The surface this antibody covers is mostly helical, with short connecting loops, and mixes hydrophobic side chains with charged and polar ones. It belongs to ATP synthase subunit delta from Bacillota, and the sequence shown may be just one domain of that protein.

Target: MAELVGKRYGSAFFQLAKEENIVKEMYEEFKFVNDTVKNEKDLKILLESPRLNADEKKEIIENIFSGKVNAKLLGLLKLIIEKRRIKSLNDIFNEFKALVDEDNNKIKATAVTVVEMKDKELNDLKTLLEEKLNQKVELKNVIDKTLLGGVLLRIGDKVIDGSIKRRMELLREDLLKIKVI

Starting antibody Fv: VH: DVQLQESGPSLVKPSQTLSLTCSVTGDSIRLYAWSWIRKFPGNRLEYMGYVFSSRLIYYNPSLKSRISITRDTSKNQYYLDLNSVTTEDTATYYCANNNGPYWGQGTLVTVSA VL: DIVLTQSPATLSVTPGNSVSLSCRASQSISSNLHWYQQKSHESPRLLIKAASTRVSGIPSRFSGSGSGTDFTLSINSVETEDFGMYFCQQRYLNSVTFGGGTKLEIK

Backbone model:
Amino acid sequence: MAELVGKRYGSAFFQLAKEENIVKEMYEEFKFVNDTVKNEKDLKILLESPRLNADEKKEIIENIFSGKVNAKLLGLLKLIIEKRRIKSLNDIFNEFKALVDEDNNKIKATAVTVVEMKDKELNDLKTLLEEKLNQKVELKNVIDKTLLGGVLLRIGDKVIDGSIKRRMELLREDLLKIKVI
Amino acid sequence: DVQLQESGPSLVKPSQTLSLTCSVTGDSIRLYAWSWIRKFPGNRLEYMGYVFSSRLIYYNPSLKSRISITRDTSKNQYYLDLNSVTTEDTATYYCANNNGPYWGQGTLVTVSA
Amino acid sequence: DIVLTQSPATLSVTPGNSVSLSCRASQSISSNLHWYQQKSHESPRLLIKAASTRVSGIPSRFSGSGSGTDFTLSINSVETEDFGMYFCQQRYLNSVTFGGGTKLEIK
């Protein structure tokens, strides 16, 4: 039960942070909140107490954390209080952290093309890149009509535009060699 | 509504401890964090710290060796102690709830021989 | 520690005109920037929290914007009661600091 609650709220918050491109900030802030609650016993007792109603607990959270963390994280804390899940805060954070760590291990790649790639073509390229790089890849397509043609591939944090073209040519050559039939 | 009132000496000698009290009315201090802020001559503000409970306390790193913020929920008061003061600690001292909007009116403390 | 730099140090304005006050953080603080007003002989008053959220009871002529390191307080059609000091404050995580202030004075 606690692990399921952690997965539900942690993954929902990760998706929000990813969509808004604030994953790094939310990790630092969520870790700060989780560590504060874990290390301050009086705060943990108050938040977990059946003698305080949800509104009182939200006021405590607002008073301590408002202006110190992003409003979306504050909203998550208030939501888990409203849903009576505050005892699972550490599990929620641990799921969020695991998703952040997994995302950090992905290679970020962009396929720049003159015309939009079809979904199948994009997925096939992603799979090929994952096989050649032996690592998970997050691939997206960007249209640039100023290209001379073909596909320009930007891979991860490595800034080697000439080698990006060379790497694409090598992957294309390897693909042609593999496809015998 | 919530009201805050600073009290304590207006004159303190160098090397002594500056001790101030904030009296809070209109709500209990038990469930919230409460701050001390000071304004120097020349209109510069400095955040000194807050207290939430006996162990959830923040101190400005520049003051950490000299500052103590404590509370007494039975009196609905919280306190500032600033040790080893110098003339550079002359300021108007404010108590406030941690997130605003409630501030005391401030008390001028002069440090001089 | 996170340094907040406010500019200009002094801003002279004729009532009725609009102004913008700048606050720049030494590192990203996301949207965790707050604006205070302090008139002579008064306690500071919170105007804007979290970069852009106006506090209840604050006139609509005050607005805030920005994120990351660059923040702005805007006052549309300055009124005579608006003259005084303006401070930005950050409370990002375990750090709380104020900017040096901007004095808004009558031209």
């Amino acid at each position: 039960m606690a692990e399921l609650v952690g997965k539900r709220y942690g993954s929902a918050f990760f998706q929000l942070a990813k969509e808004e491109n604030i994953v790094k900030e939310m990790y630092e802030e969520f870790k700060f909140v989780n560590d504060t609650v874990k290390n301050e016993k009086d705060l943990k007792i108050l938040l977990e107490s059946p003698r305080l109603n949800a509104d009182e607990k939200k006021e405590i959270i607002e008073n301590i954390f408002s202006g110190k963390v992003n409003a979306k994280l504050l909203g998550l804390l208030k939501l888990i209080i409203e849903k009576r899940r505050i005892k699972s805060l550490n599990d929620i954070f641990n799921e969020f952290k695991a998703l952040v760590d997994e995302d950090n291990n992905k290679i970020k790649a962009t396929a720049v093309t003159v015309v939009e790639m079809k979904d199948k073509e994009l997925n096939d390229l992603k799979t090929l890149l994952e096989e050649k790089l032996n690592q998970k890849v997050e691939l997206k397509n960007v249209i640039d009509k100023t290209l001379l043609g073909g596909v320009l591939l930007r891979i991860g944090d490595k800034v080697i535009d000439g080698s990006i073209k060379r790497r694409m040519e090598l992957l294309r050559e390897d693909l042609l060699k593999i496809k015998v039939i | 509504d919530v009201q805050l009132q600073e009290s304590g000496p207006s004159l303190v000698k160098p090397s002594q401890t500056l001790s101030l009290t904030c009296s809070v009315t209109g709500d209990s201090i038990r469930l919230y964090a409460w701050s001390w802020i000071r304004k120097f001559p020349g209109n510069r503000l400095e955040y000194m710290g807050y207290v939430f409970s006996s162990r959830l306390i923040y101190y400005n790193p520049s003051l950490k060796s000299r500052i103590s913020i404590t509370r007494d929920t039975s009196k609905n008061q919280y306190y500032l102690d600033l040790n080893s003061v110098t003339t550079e600690d002359t300021a108007t001292y404010y108590c406030a709830n941690n997130n605003g909007p409630y501030w005391g009116q401030g008390t001028l403390v002069t440090v001089s021989a | 520690d996170i340094v907040l730099t406010q500019s200009p140090a002094t801003l002279s304005v004729t009532p009725g005109n609009s102004v913008s006050l700048s606050c720049r953080a030494s590192q990203s603080i996301s949207s965790n920037l707050h604006w205070y007003q302090q008139k002579s002989h008064e306690s500071p008053r919170l105007l804007i929290k979290a970069a852009s959220t106006r506090v209840s009871g604050i006139p609509s002529r005050f607005s805030g914007s920005g994120s990351g390191t660059d923040f702005t307080l805007s006052i549309n059609s300055v009124e005579t009661e608006d003259f005084g000091m303006y401070f930005c404050q950050q409370r990002y995580l375990n750090s709380v600091t104020f900017g040096g202030g901007t004095k808004l004075e009558i031209k």

Every structure and binding effect described here is a computational prediction, not a measurement. Residues are numbered sequentially along each chain, not by an antibody scheme. Each design is made from the best one so far, called the baseline.

Heavy-chain N99 hydrogen-bonds to the backbone of target E62 and N63, while light-chain L93 rests against target E29 and F32 and bonds through its backbone to K68. With heavy-chain N99→Y and light-chain L93→Q, does the antibody still hold on as well as before?

Prediction: No, it holds on far less well. No reliable bound arrangement emerges. Tyrosine may be too bulky for the asparagine's place, and glutamine too polar for the leucine's, but their effects cannot be separated.

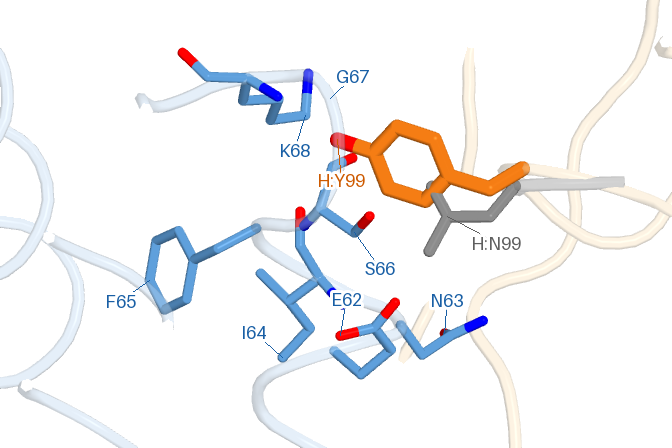
Heavy-chain N99→Y is overlaid on the earlier pose, with the old side chain gray, the new one orange and target residues E62 through K68 blue. Dashes in these pictures mark polar contacts in a single prediction; some don't hold up in repeat predictions, and the text doesn't count them.

Heavy-chain S53 hydrogen-bonds to target E40, and heavy-chain N98 to the backbone of target N63. Does a design with S53→T and N98→S lose or gain affinity relative to the baseline?

Prediction: Neither gain nor loss, so the edits are not kept. The threonine lies against target D42, the serine finds no lasting partner, and heavy-chain A33 loses its backbone bond to target N63. The lost bonds appear dispensable or compensated.

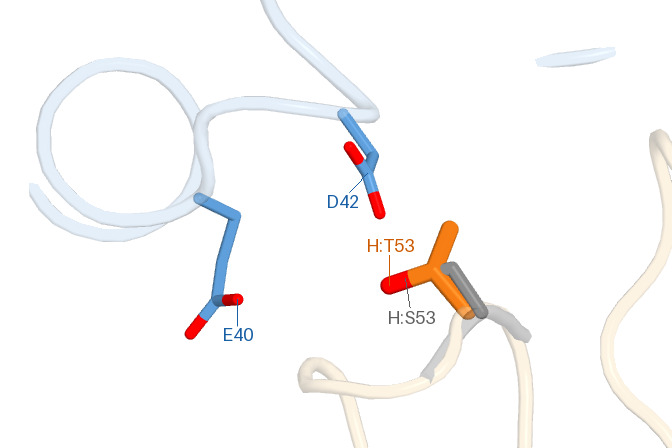
Heavy-chain S53→T is shown with target E40 and D42.

Light-chain N32 sits against the target loop formed by G67, K68 and V69. Assume N32→Y is introduced. Is binding expected to drop?

Prediction: Yes, it drops. The complex is too uncertain to give new contacts, but an aromatic ring plausibly needs more room than this loop leaves.

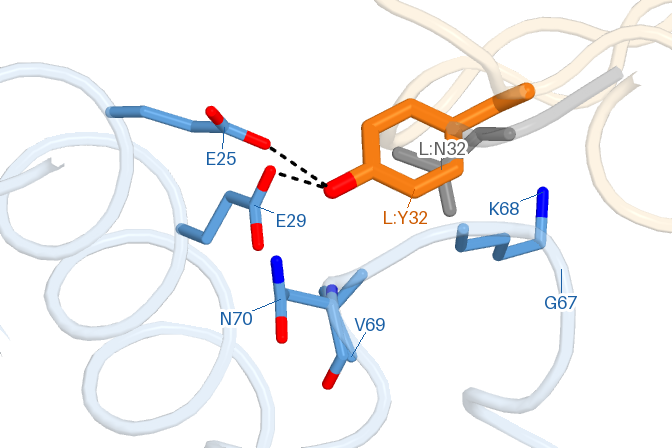
Light-chain N32→Y is shown with target E25, E29 and G67 through N70.

Heavy-chain L31 touches target L46 and I60, and heavy-chain F52 touches those residues along with L43 and I64. Does the antibody keep its grip after L31→F and F52→P?

Prediction: No, its grip is far weaker, and it cannot be placed on the target with confidence. Proline removes an aromatic ring from a hydrophobic patch and may reshape the binding loop, while the new phenylalanine could crowd the patch. Either could be responsible.

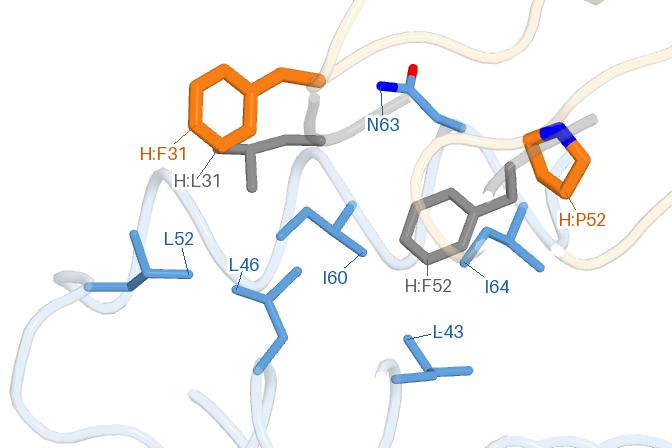
Heavy-chain L31→F and F52→P appear with target L43, L46, I60 and I64.

Heavy-chain S53 still has its hydrogen bond to target E40 in the baseline. Can you tell whether S53→T alone loses or gains affinity?

Prediction: It does neither, and the serine stays. Threonine again leans on target D42, apparently an even trade. The matching outcome suggests that heavy-chain N98→S is also roughly neutral in the earlier pair.

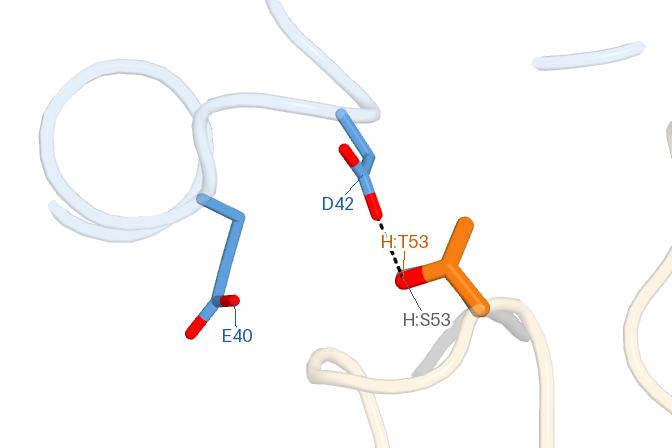
Heavy-chain S53→T appears beside target E40 and D42.

Heavy-chain L56 lies against target E40 and bonds to it through the backbone, while light-chain Y92 rests on target E29. Suppose heavy-chain L56→D and light-chain Y92→L are made together. Should binding drop?

Prediction: Yes, it drops sharply, leaving no trustworthy pose. Aspartate would put negative charge beside a glutamate, so repulsion is a reasonable guess, although losing the tyrosine ring may also matter.

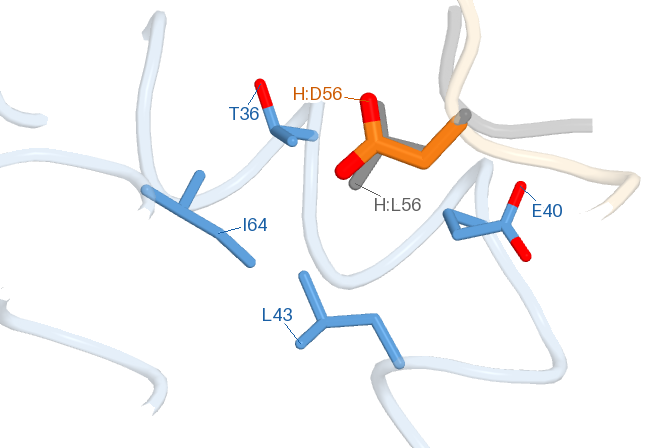
Heavy-chain L56→D is overlaid on the earlier pose with target T36, E40, L43 and I64.

Heavy-chain Y50 only grazes target K68. Does the Y50→D design hold on as well as the baseline?

Prediction: Yes, about as well, and the edit is set aside. An acid near a lysine might suggest a salt bridge, but the aspartate makes no stable contact. Light-chain R91 now lies close to target K68, positive beside positive, with no evident net cost.

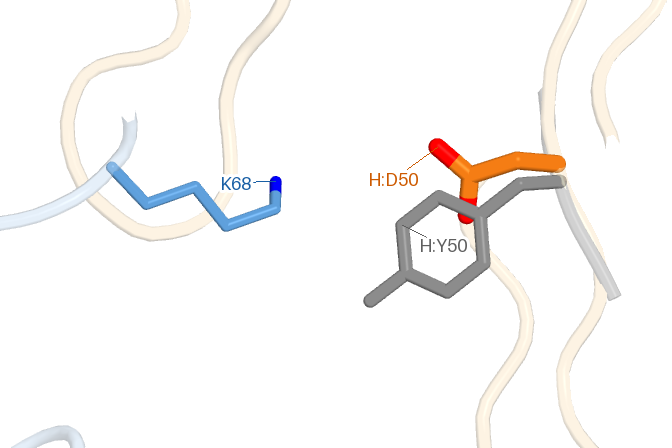
Heavy-chain Y50→D is shown with target K68.

Heavy-chain R55 just brushes target E40. Is affinity lost or gained with R55→Q?

Prediction: Neither, so the arginine remains. Glutamine meets target E40 just as lightly, and heavy-chain S53 loses its hydrogen bond to that residue. The arginine's charge seems to contribute little in this setting.

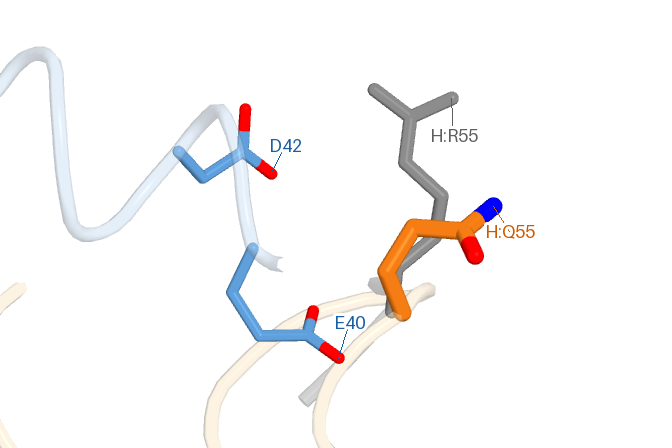
Heavy-chain R55→Q is shown with target E40 and D42.

Heavy-chain N97 scarcely reaches target N63. If N97→H is introduced, is binding expected to fall?

Prediction: No, it stays level, and the baseline is unchanged. Histidine presses against target N63 and hydrogen-bonds to it. Other heavy-chain contacts appear too, while light-chain H34 loses its bond to the backbone of target G67. Added contacts need not mean stronger predicted binding.

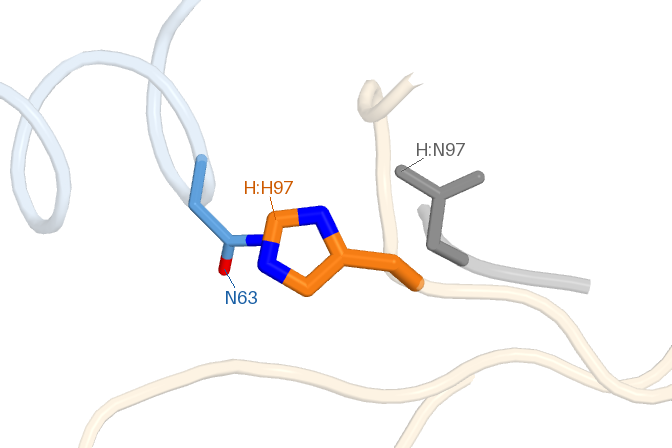
Heavy-chain N97→H is shown with target N63.

The backbone of heavy-chain A33 bonds to target N63, whose own backbone bonds to heavy-chain N98. Does a design with A33→H and N98→S hold on as well as before?

Prediction: Yes, just about as well, and neither edit is adopted. Histidine reaches target I64 and K68, while the serine has no steady partner. Heavy-chain Y32 and F52 lose their packing against target E59 and L43, respectively, so gains and losses may cancel.

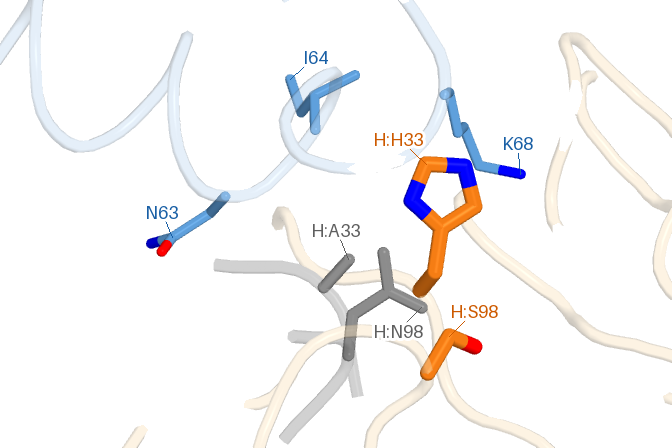
Heavy-chain A33→H and N98→S appear with target N63, I64 and K68.

Light-chain R91 hydrogen-bonds to the backbone of target S66 and lies against G67. Would you say R91→S loses or gains affinity?

Prediction: It gains affinity and becomes the baseline. Serine bonds to the backbone of target G67 as light-chain H34 gives up its bond there, and heavy-chain N99 picks up the backbone of target S66. A small, neutral side chain probably fits this loop better and avoids positive charge near target K68.

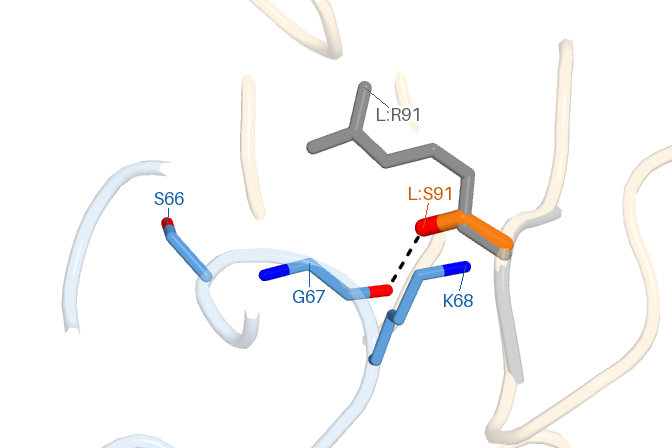
Light-chain R91→S is shown with target S66, G67 and K68.

Heavy-chain L31 rests on target L46 and I60, while heavy-chain S54 makes only glancing contact with target D42. Assume L31→R and S54→E are introduced. Does binding drop?

Prediction: Yes, it drops, and the pair is discarded. Arginine keeps contact with target I60 and forms a salt bridge with E56, but leaves L46. The glutamate finds no lasting partner and may be unwelcome near acidic target D42, though this design cannot assign the blame.

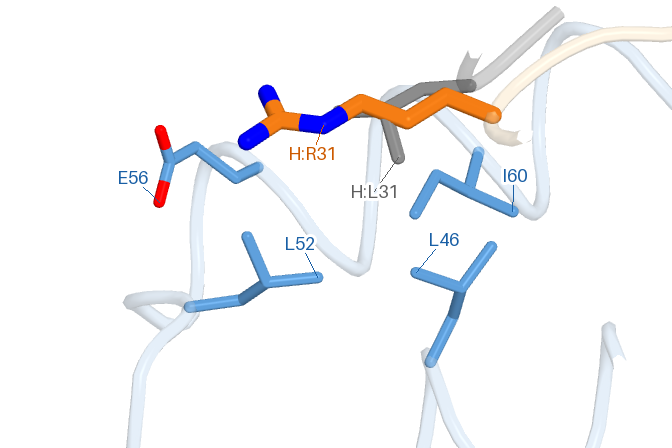
Heavy-chain L31→R is shown with target L46, L52, E56 and I60.

Heavy-chain A33 bonds through its backbone to target N63. Light-chain N32 now touches target G67 and K68 and bonds to the backbone of V69. With heavy-chain A33→L and light-chain N32→S, does the antibody still hold on as well?

Prediction: Yes, and even better, so both edits join the baseline. Leucine settles against target I64, and serine bonds to the backbone of target G67. Heavy-chain L31 takes over the backbone bond to target N63, while heavy-chain Y32 loses its packing against target E59. The benefit could come from added hydrophobic contact, an easier fit at the loop, or both.

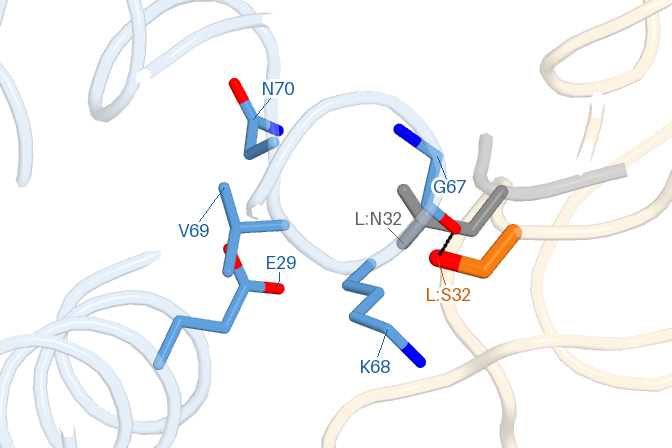
Light-chain N32→S is shown with target E29 and G67 through N70.

Heavy-chain L31 touches target L46 and I60 and has its backbone bond to N63, whereas heavy-chain P101 has no regular contact with the target. Does combining L31→R with P101→D lose or gain affinity?

Prediction: It gains affinity, and both edits are carried forward. Arginine again trades target L46 for a salt bridge with E56, retaining the I60 and N63 contacts. Heavy-chain F52 and S53 engage target D42, and the backbone of heavy-chain S54 bonds to target E40, while heavy-chain Y32 loses its bond to target E59.

The aspartate makes no steady contact, so any role it has is unexplained. Heavy-chain L31→R thus appears in both a predicted loss and a predicted gain, which suggests that its partner edit or the changed baseline makes the difference.

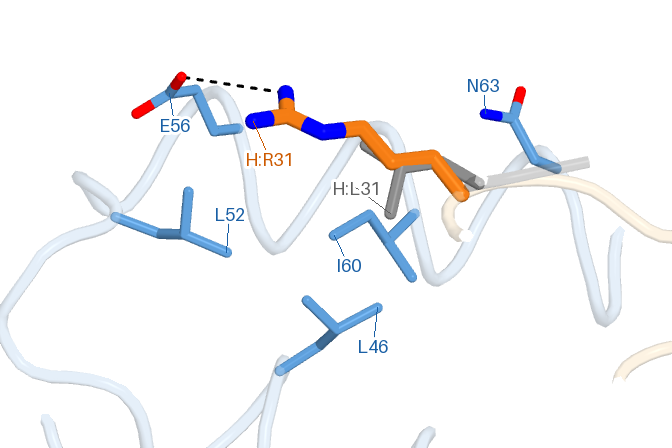
Heavy-chain L31→R appears with target L46, E56, I60 and N63.

Heavy-chain L56 now lies against target T36 and E40, with a backbone bond to E40, and heavy-chain N98 skims target K68. Suppose L56→R and N98→E are introduced. Is binding expected to drop?

Prediction: Yes, it drops steeply, and the baseline stands. Glutamate forms a salt bridge with target K68, but arginine has no stable contact, and heavy-chain F52, S53 and S54 lose their new contacts with target D42 and E40. The leucine may anchor that binding loop, though neither edit is tested alone.

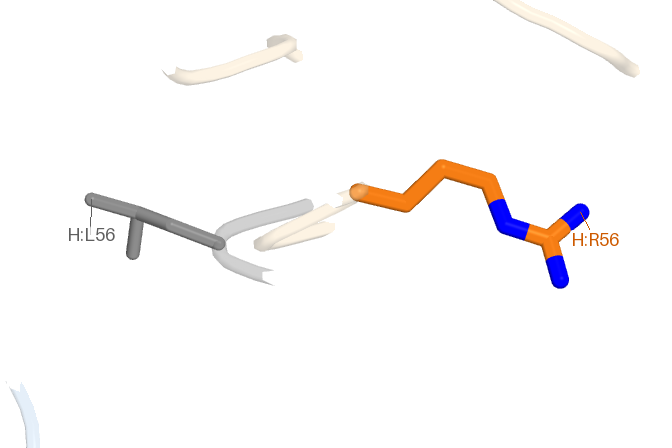
Heavy-chain L56→R is shown with the old binder overlaid on the new pose and no target residue near enough to draw.

The best design overall carries heavy-chain L31→R, A33→L and P101→D with light-chain N32→S and R91→S. It is predicted to bind far better than the starting antibody, and its interface is modelled with confidence.

Final design: VH: DVQLQESGPSLVKPSQTLSLTCSVTGDSIRRYLWSWIRKFPGNRLEYMGYVFSSRLIYYNPSLKSRISITRDTSKNQYYLDLNSVTTEDTATYYCANNNGDYWGQGTLVTVSA VL: DIVLTQSPATLSVTPGNSVSLSCRASQSISSSLHWYQQKSHESPRLLIKAASTRVSGIPSRFSGSGSGTDFTLSINSVETEDFGMYFCQQSYLNSVTFGGGTKLEIK

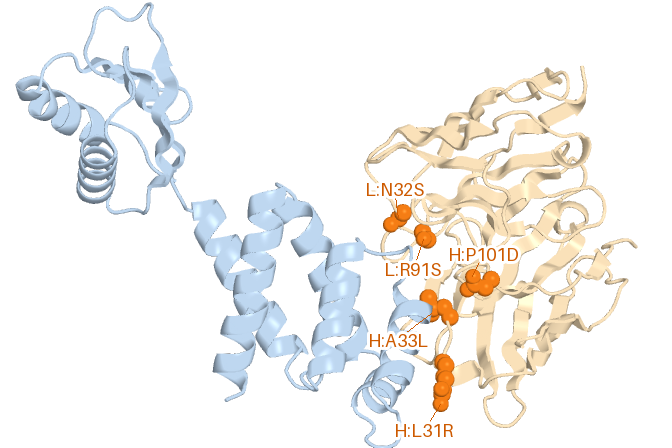
The whole final complex shows the target in pale blue and the binder in pale orange, with side chains that differ from the start as orange spheres.

What, then, does this target want from a binder? The predictions favor hydrophobic side chains at heavy-chain 52 and 56, and possibly 33, covering target L43, I64 and the surface around T36 and E40. At heavy-chain 31, arginine can touch target I60 while pairing with E56, though its benefit is not isolated. Against the target loop around G67, they favor small polar residues that bond to backbone, most clearly serine at light-chain 91 and probably also at light-chain 32. Heavy-chain N99, bonded to the backbone of target E62, and light-chain Y92 and L93, over the patch at target E29 and F32, look worth preserving, although the evidence comes from paired edits.

The predictions discourage tyrosine at light-chain 32 and, less certainly, proline at heavy-chain 52, an acid at heavy-chain 54 and either charge at heavy-chain 56. A new salt bridge is no assurance of better predicted binding, so check what happens to the packing around it.